Client: A tryptophan on one of the target's helices stands out at this site. What surrounds it?

Consultant: Strands and helices of a DUF411 domain-containing protein from Pseudoalteromonas. Every structure and effect on binding here is a model's prediction, untested by any assay.

Client: The target sequence is: MITGRLQWIAHLSENNIQTKAINVNDMGTIKSQYQIKPNMRSCHTAVSADGFVFEGHVPAKHIKQFLAEQHPEKTIGLSVPAMPAGTPGMEMGDRFYKYNIEMLTHDLQQNTYKHISKYAEQF

The starting 64-residue minibinder is: SPGELYVYGSRRASRGNIREIRAFLRDLRRDLRRVTSPRGRRAIRILIAVVERELAALEREAAQ

The two are predicted to dock like this:
């Protein structure tokens, strides 16, 4: 959803993560090129200068934590699949659905990076 | 910059801003010259290829 993506970008900016955004016709090709499996996909895809992928409404807190860590070469990045209500940029009143931030890797294993059980844990 | 993210989202209509896309591509090409990690260079090359295809499509539409 374009409104949720713009709100997520604002959340990043408020947390000192600068962005450059572009709209493309074929998001599927981008996601395939970055080896993002279909069950790990969301509406938007972000890529850092070091080539790490942040798929969907990943909280700025966890982006910063991830980028401050060292990761093996098999690491692709992080994903918040779909668009869970209450993620940054998907705030819908008081609604919040528990979700996992998933680690993306080339070896196709699915590992949880962080489980988010409460709204406040995202900040 | 190292803390900057390139964000890609779906386009609803084919009409785009060629100037904006050219500027974005220029930034990607600049970053390819500065990034030394193999992961970063591969990621930027993927982005450049995708953005170049999008730009070519929009330029064809503009030539009508």
């Amino acid at each position: 959803m374009i409104t949720g993506r713009l709100q997520w970008i604002a959340h990043l900016s408020e947390n000192n993560i600068q962005t450059k955004a572009i709209n493309v016709n074929d998001m599927g090709t981008i996601k395939s090129q970055y080896q993002i499996k279909p069950n790990m996909r969301s509406c938007h895809t972000a890529v850092s200068a070091d080539g790490f992928v942040f798929e969907g409404h990943v909280p700025a807190k966890h982006i910063k934590q991830f980028l401050a860590e060292q990761h093996p070469e098999k690491t692709i990045g992080l994903s918040v699949p779909a668009m869970p209500a209450g993620t940054p940029g998907m705030e819908m009143g008081d609604r919040f659905y528990k979700y996992n931030i998933e680690m993306l890797t080339h070896d196709l294993q699915q590992n949880t990076y962080k489980h988010i059980s409460k709204y406040a844990e995202q900040f | 910059s190292p803390g900057e993210l390139y964000v890609y989202g779906s386009r609803r209509a084919s009409r785009g801003n060629i100037r904006e896309i050219r500027a974005f591509l220029r930034d990607l090409r600049r970053d390819l010259r500065r990034v030394t990690s193999p992961r970063g260079r591969r990621a930027i090359r993927i982005l450049i290829a995708v953005v170049e295809r999008e730009l070519a499509a929009l330029e064809r539409e503009a030539a009508q």

How do they meet?

Consultant: The binder's strand pairs with the target's Lys20 and Ile22 on one side and Thr45 and Val47 on the other, passing that tryptophan, Trp8. Two binder helices add contacts.

Client: What does isoleucine in place of Leu5 do? That strand leucine touches target Ile17, Ala46, Ser48 and Phe54.

Consultant: The modelled interface holds steady, so Leu5 stays. Isoleucine misses Phe54 but keeps the other contacts and the backbone pairing, which apparently suffices.

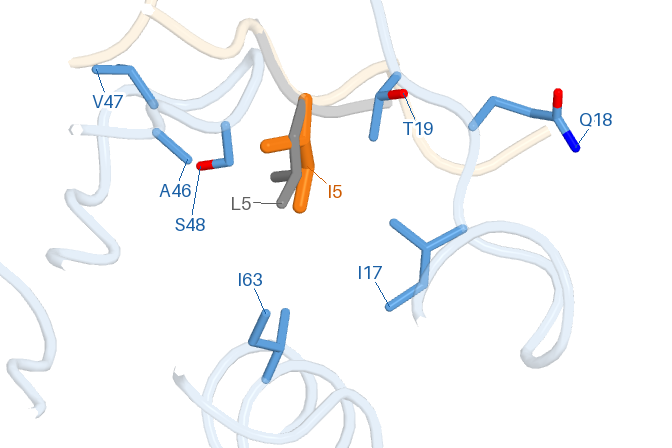
Isoleucine in place of Leu5 near target Ile17, Ala46 and Ser48, with the old side chain gray, the new orange and target residues blue. In every panel, a dashed line is a polar contact in that particular model; only those that persist from model to model count as bonds in the text.

Client: And serine in place of Val7, which lies against target Arg5, Trp8, Thr19 and Ala21?

Consultant: The modelled interface is about the same, and valine remains. Serine hydrogen-bonds to target Arg5, perhaps offsetting the lost nonpolar contact.

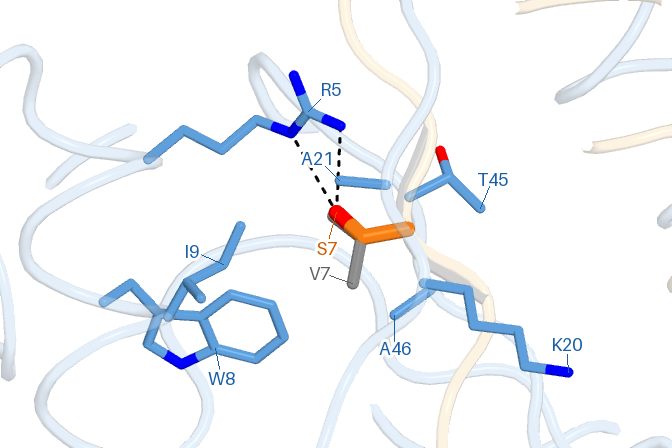
Serine in place of Val7, near target Arg5, Trp8 and Ala21.

Client: What about leucine in place of Glu20, a first-helix residue with no lasting target contact?

Consultant: It leaves the modelled interface essentially unchanged and is not kept. Leucine finds no partner either.

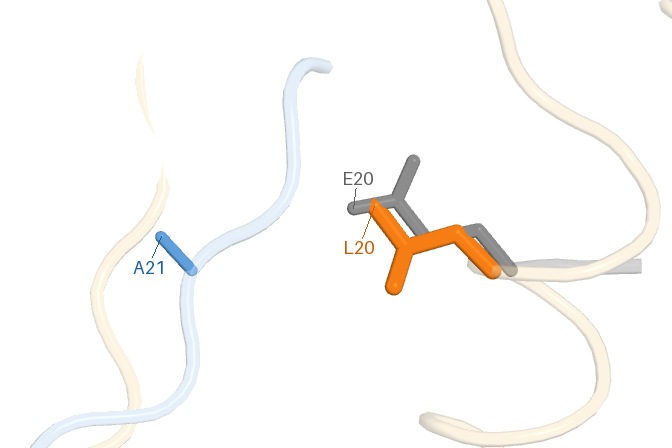
Leucine in place of Glu20, with target Ala21.

Client: Ala43, in the second helix, sits against target Tyr34 and Gly51, its backbone hydrogen-bonded to Tyr34. What happens with glutamate in place of Ala43?

Consultant: The modelled interface deteriorates sharply, and alanine stays. No reliable binding arrangement emerges, probably because the space is too tight for a long, charged side chain.

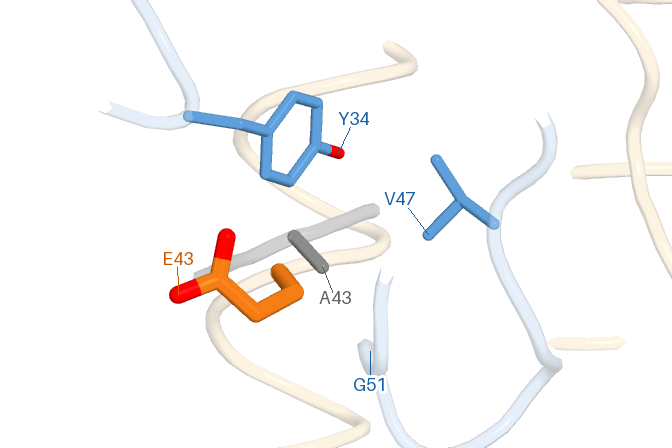
Glutamate in place of Ala43, near target Tyr34, Val47 and Gly51.

Client: And tyrosine in place of Arg39? That second-helix arginine meets target Asp50, Gly51 and Phe52 and hydrogen-bonds to Pro72's backbone.

Consultant: Here the modelled interface deteriorates, so Arg39 remains. Tyrosine moves to target Glu73, Lys74 and His106. Arginine's flexible reach and hydrogen-bond donors may suit the exposed backbone better.

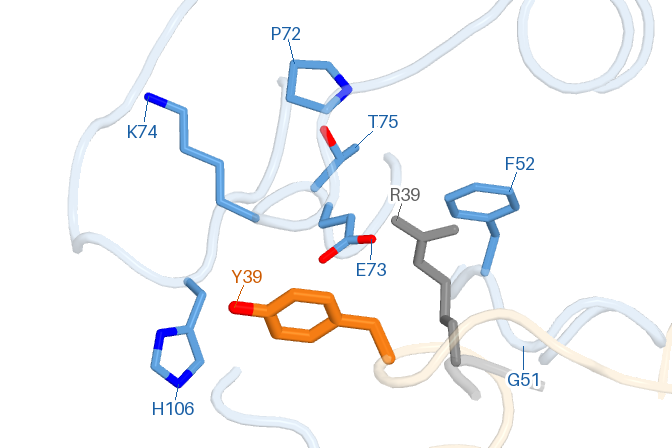
Tyrosine in place of Arg39, near target Phe52, Glu73, Lys74 and His106.

Client: One trial combines tyrosine in place of Leu5, glutamate in place of Gly9, tyrosine in place of Ser37 and serine in place of Leu47. Leu5 occupies its pocket by target Phe54, Gly9 makes only backbone bonds, Ser37 grazes target Asp50, and Leu47 meets target Tyr34 and Val47.

Consultant: Together they make the modelled interface deteriorate, and all are dropped. Tyr5 reaches target Ile63, Glu9 forms a salt bridge with target Arg5, and Tyr37 leans on Asp50. Ser47 trades nonpolar contact for a hydrogen bond to Tyr34, a possible cost, but no change can be singled out.

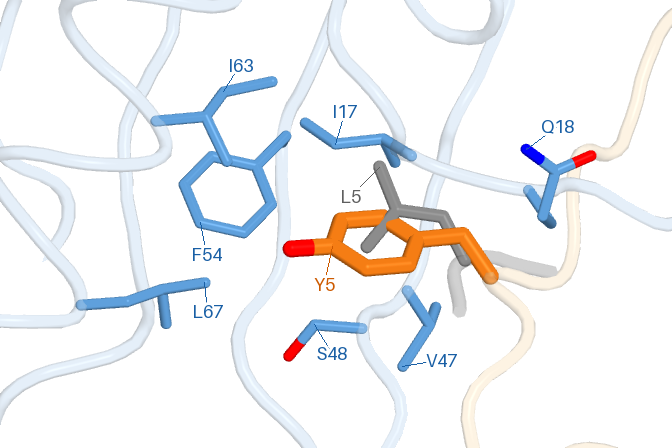
Tyrosine in place of Leu5, near target Ile17, Phe54 and Ile63.

Client: How about proline in place of Tyr6, which touches target Lys20 and pairs with the backbone of target Val47?

Consultant: The modelled interface deteriorates severely, so tyrosine stays. The binder has no dependable placement, likely because proline lacks the amide hydrogen needed for strand pairing.

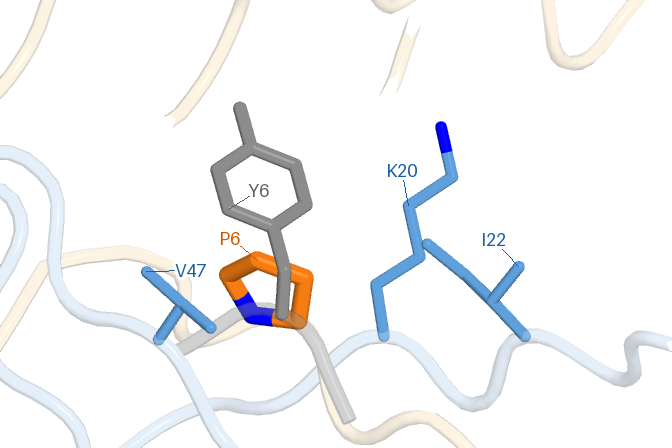
Proline in place of Tyr6, near target Lys20, Ile22 and Val47.

Client: And proline in place of Ser10, at the strand's end, where serine just brushes target Arg5, Asn23, Val24 and Met27?

Consultant: The modelled interface improves, and Pro10 enters the working design. Its ring rests against target Met27 and Cys43. Beyond the paired stretch, proline can plausibly stiffen the chain without costing a backbone bond.

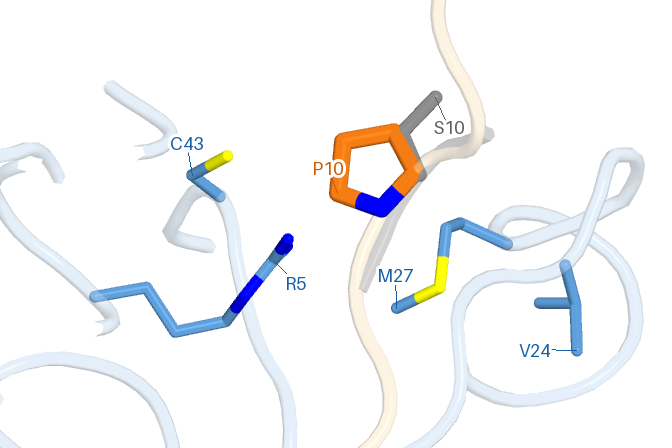
Proline in place of Ser10, near target Met27 and Cys43.

Client: What of phenylalanine in place of Gly9, which offers only backbone bonds to target Ile22 and Val24?

Consultant: With it the modelled interface improves, so Phe9 is carried forward. The bonds persist, while the ring meets target Arg5, Ile9, Ala21 and His44, apparently filling space that glycine leaves empty.

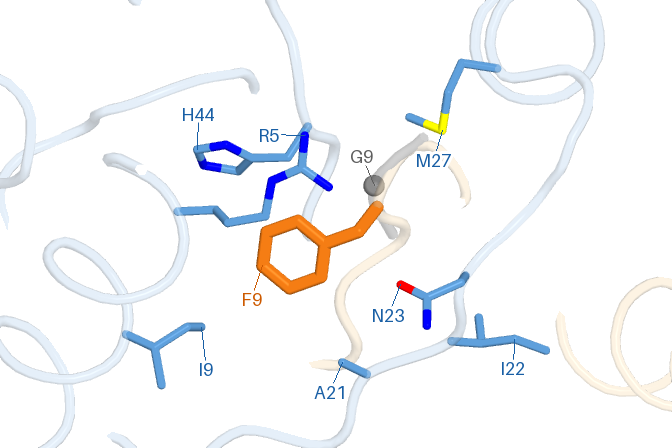
Phenylalanine in place of Gly9, near target Arg5, Ile9, Ala21 and His44.

Client: Val7 now touches target Trp8, Thr19, Ala21, His44 and Ala46. What does leucine in place of Val7 do?

Consultant: The modelled interface deteriorates, and valine is retained. Leucine gains target Ile9 and loses His44. Its shape may fit poorly near Phe9, though the contacts do not settle this.

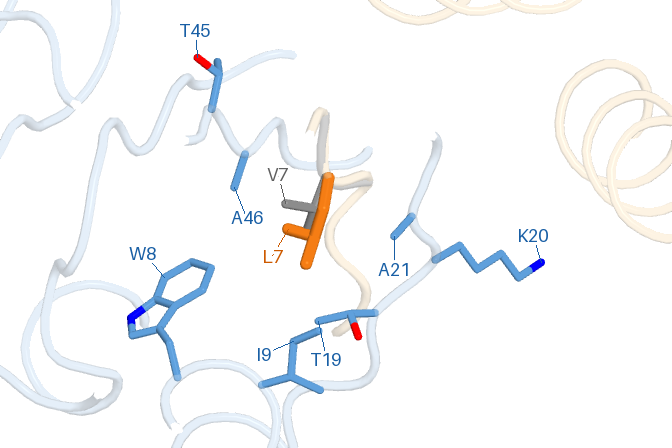
Leucine in place of Val7, near target Trp8, Ile9 and Ala21.

Client: And arginine in place of Glu4, a strand residue touching target Gln18 and salt-bridged to target Lys20?

Consultant: The modelled interface improves, and Arg4 joins the working design. It touches target Thr19, while Lys20 loses its salt bridges to both this position and binder Asp27. These contacts do not explain the gain.

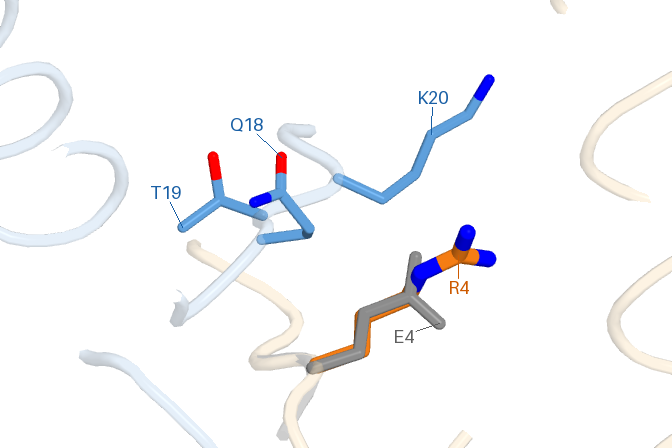
Arginine in place of Glu4, near target Gln18, Thr19 and Lys20.

Client: What about proline in place of Ala43, whose backbone hydrogen-bonds to target Tyr34?

Consultant: The modelled interface deteriorates badly, so alanine stays. Proline touches target Tyr34, Val47 and Gly51, but the bond disappears. Its ring probably strains the helix in these close quarters.

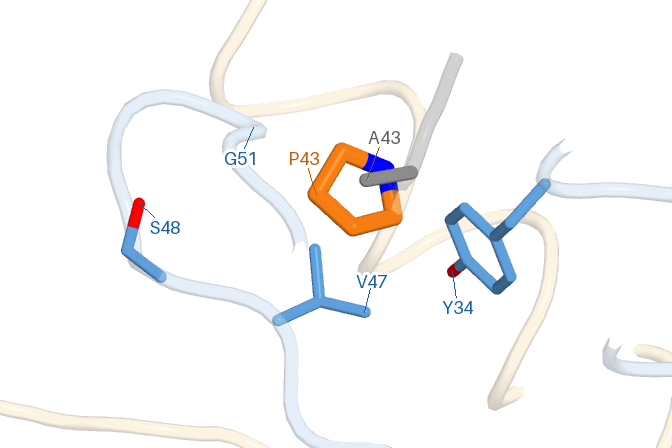
Proline in place of Ala43, near target Tyr34, Val47 and Gly51.

Client: Take leucine in place of Tyr6, tryptophan in place of Val7, glutamate in place of Arg12 and valine in place of Ile44. Tyr6 and Val7 pair with target strands, loop residue Arg12 lies near the like-charged target Arg5, and Ile44 skims target Ala49.

Consultant: The modelled interface deteriorates, and none is kept. The strand slips by one residue: Leu6 takes Leu5's pocket, and Trp7 pairs with target Val47. Glu12 forms a salt bridge with Arg5, while Val44 loses contact. Tryptophan's bulk could drive the slip, but its effect is not isolated.

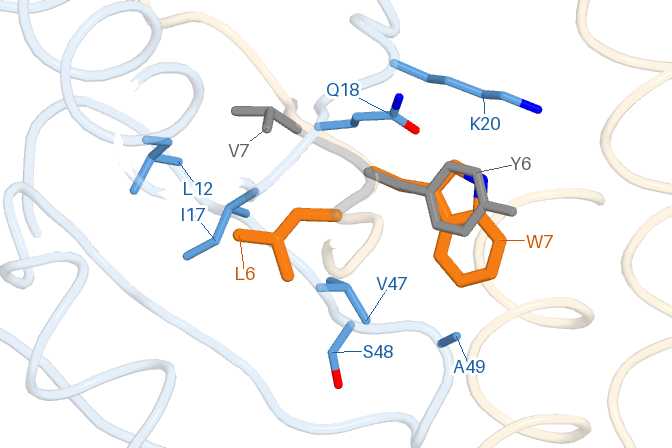
Tryptophan in place of Val7 and leucine in place of Tyr6, near target Ile17, Lys20 and Val47.

Client: What about tyrosine in place of Gly3, glutamate in place of Arg4, isoleucine in place of Arg11 and glutamate in place of Arg22? Gly3 pairs with target Gln18, Arg4 touches target Thr19, Arg11 hydrogen-bonds to target Asn23, Val24 and Asn25, and Arg22 has no regular partner.

Consultant: This set is discarded, as the modelled interface deteriorates. Tyr3 reaches target Ile17, Lys64 and Leu67, Glu4 regains the Lys20 salt bridge, and Glu22 stays free. Ile11 loses the bonds to both asparagines. That may contribute, as may undoing the helpful change at position 4.

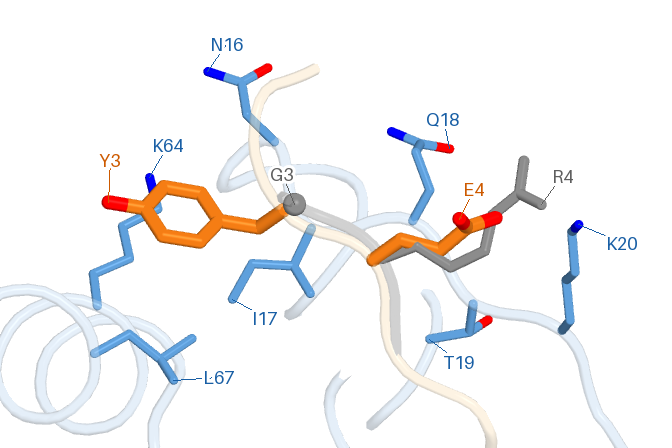
Glutamate in place of Arg4 and tyrosine in place of Gly3, near target Ile17, Lys20 and Leu67.

Client: And aspartate in place of Gly3, phenylalanine in place of Leu5, methionine in place of Arg11 and lysine in place of Ala57? The first three start with the contacts already described, and Ala57 has no stable ones.

Consultant: The modelled interface deteriorates, leaving the working design as it is. Asp3 keeps only the backbone pairing, Phe5 extends to target Ile63 and Leu67, and Lys57 finds no partner. Met11 also loses the asparagine bonds, but the blame cannot be divided.

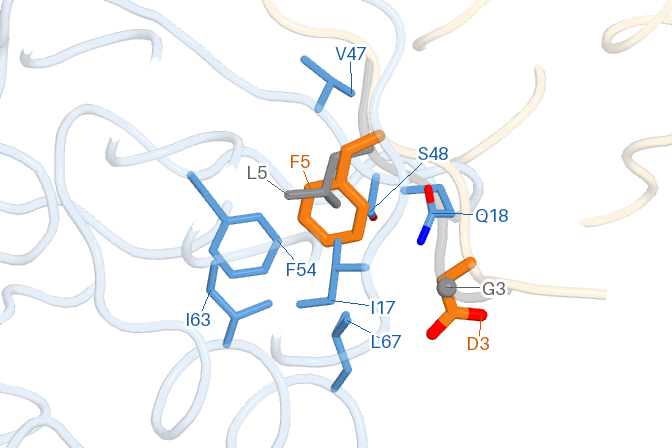
Phenylalanine in place of Leu5 and aspartate in place of Gly3, near target Ile17, Phe54 and Leu67.

Client: How does alanine in place of Val50 fare? This second-helix valine only grazes target Ile22, Val24 and Ile30.

Consultant: The modelled interface stays level, and valine remains. Alanine grazes the same residues, suggesting this side chain contributes little.

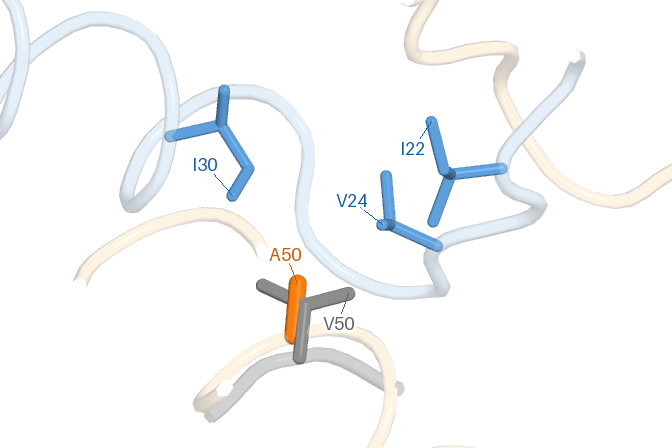
Alanine in place of Val50, near target Ile22, Val24 and Ile30.

Client: Consider leucine in place of Gly3, isoleucine in place of Val7, leucine in place of Tyr8 and serine in place of Gly16. Gly3 offers only backbone, Val7 sits by target Trp8, and Gly16 has no firm contact. Tyr8 touches target Ile22, Met27, Ile30 and Thr45 and hydrogen-bonds to target Tyr34.

Consultant: The modelled interface improves, and all four enter the working design. Leu3 meets target Ile17 and Leu67, Ile7 adds target Ala21, and Leu8 gives up Tyr34 but gains target Val24. Ser16 touches target Ile22 and hydrogen-bonds to Asn23's backbone. Better nonpolar fit is a plausible reason, though the credit belongs to the group.

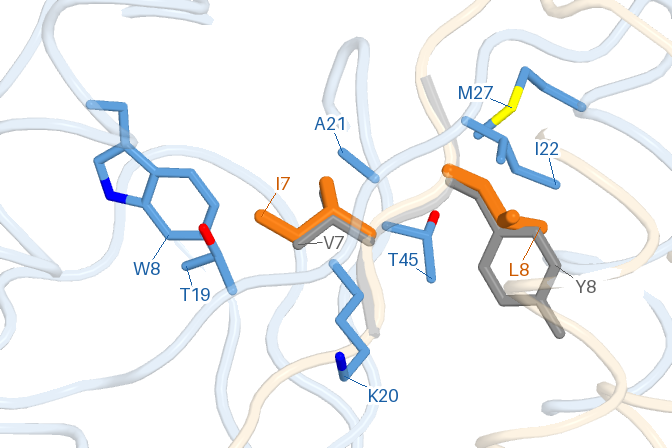
Isoleucine in place of Val7 and leucine in place of Tyr8, near target Trp8, Ala21, Ile22 and Met27.

Client: And serine in place of Asn17, a loop residue without consistent target contact?

Consultant: The modelled interface shows no real change, so asparagine stays. Serine is also clear of the target.

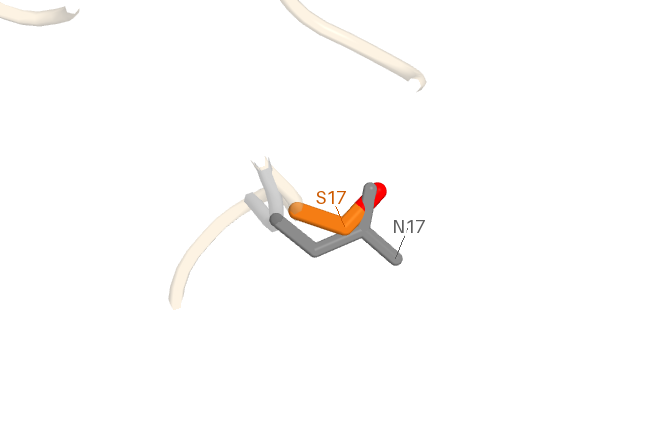
Serine in place of Asn17, with no target residue close enough to draw.

Client: What about glutamate in place of Ala57, on the second helix and out of steady contact?

Consultant: The modelled interface is much as before, and alanine is kept. Glutamate only brushes target Asn25, presumably too lightly to matter.

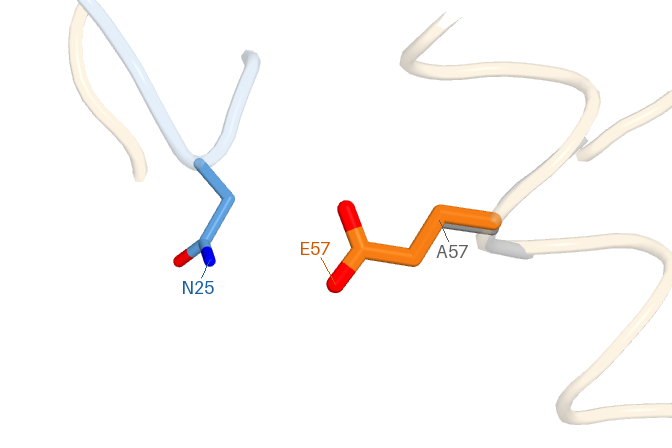
Glutamate in place of Ala57, near target Asn25.

Client: Which design is best overall?

Consultant: The one carrying Leu3, Arg4, Ile7, Leu8, Phe9, Pro10 and Ser16. Its modelled interface improves greatly on the start and is confidently predicted. Its sequence is: SPLRLYILFPRRASRSNIREIRAFLRDLRRDLRRVTSPRGRRAIRILIAVVERELAALEREAAQ

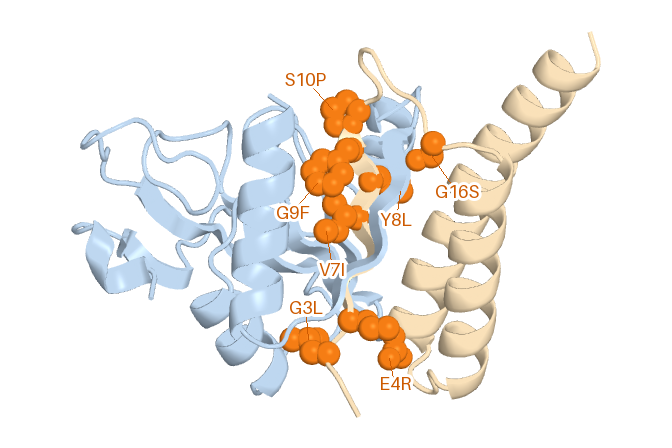
The final complex, with the target pale blue, the binder pale orange and side chains that differ from the start as orange spheres.

Client: What does this target want from a binder?

Consultant: The predictions favor a strand with unbroken backbone pairing from binder positions 4 to 9. They favor phenylalanine at 9 beside target Ile9 and His44, proline at 10 against target Met27, and, for unclear reasons, arginine over glutamate at 4. Medium-sized nonpolar side chains appear to suit 3, 5, 7 and 8, with valine or isoleucine near target Trp8, although the gains at 3, 7 and 8 come only as a group with Ser16. The second helix does best keeping Arg39 and a small Ala43.

The predictions disfavor proline at 6, leucine at 7, tyrosine at 39, and glutamate or proline at 43. More tentatively, since they appear only in combinations, they disfavor aromatic rings at 5 or 7 and nonpolar replacements for Arg11.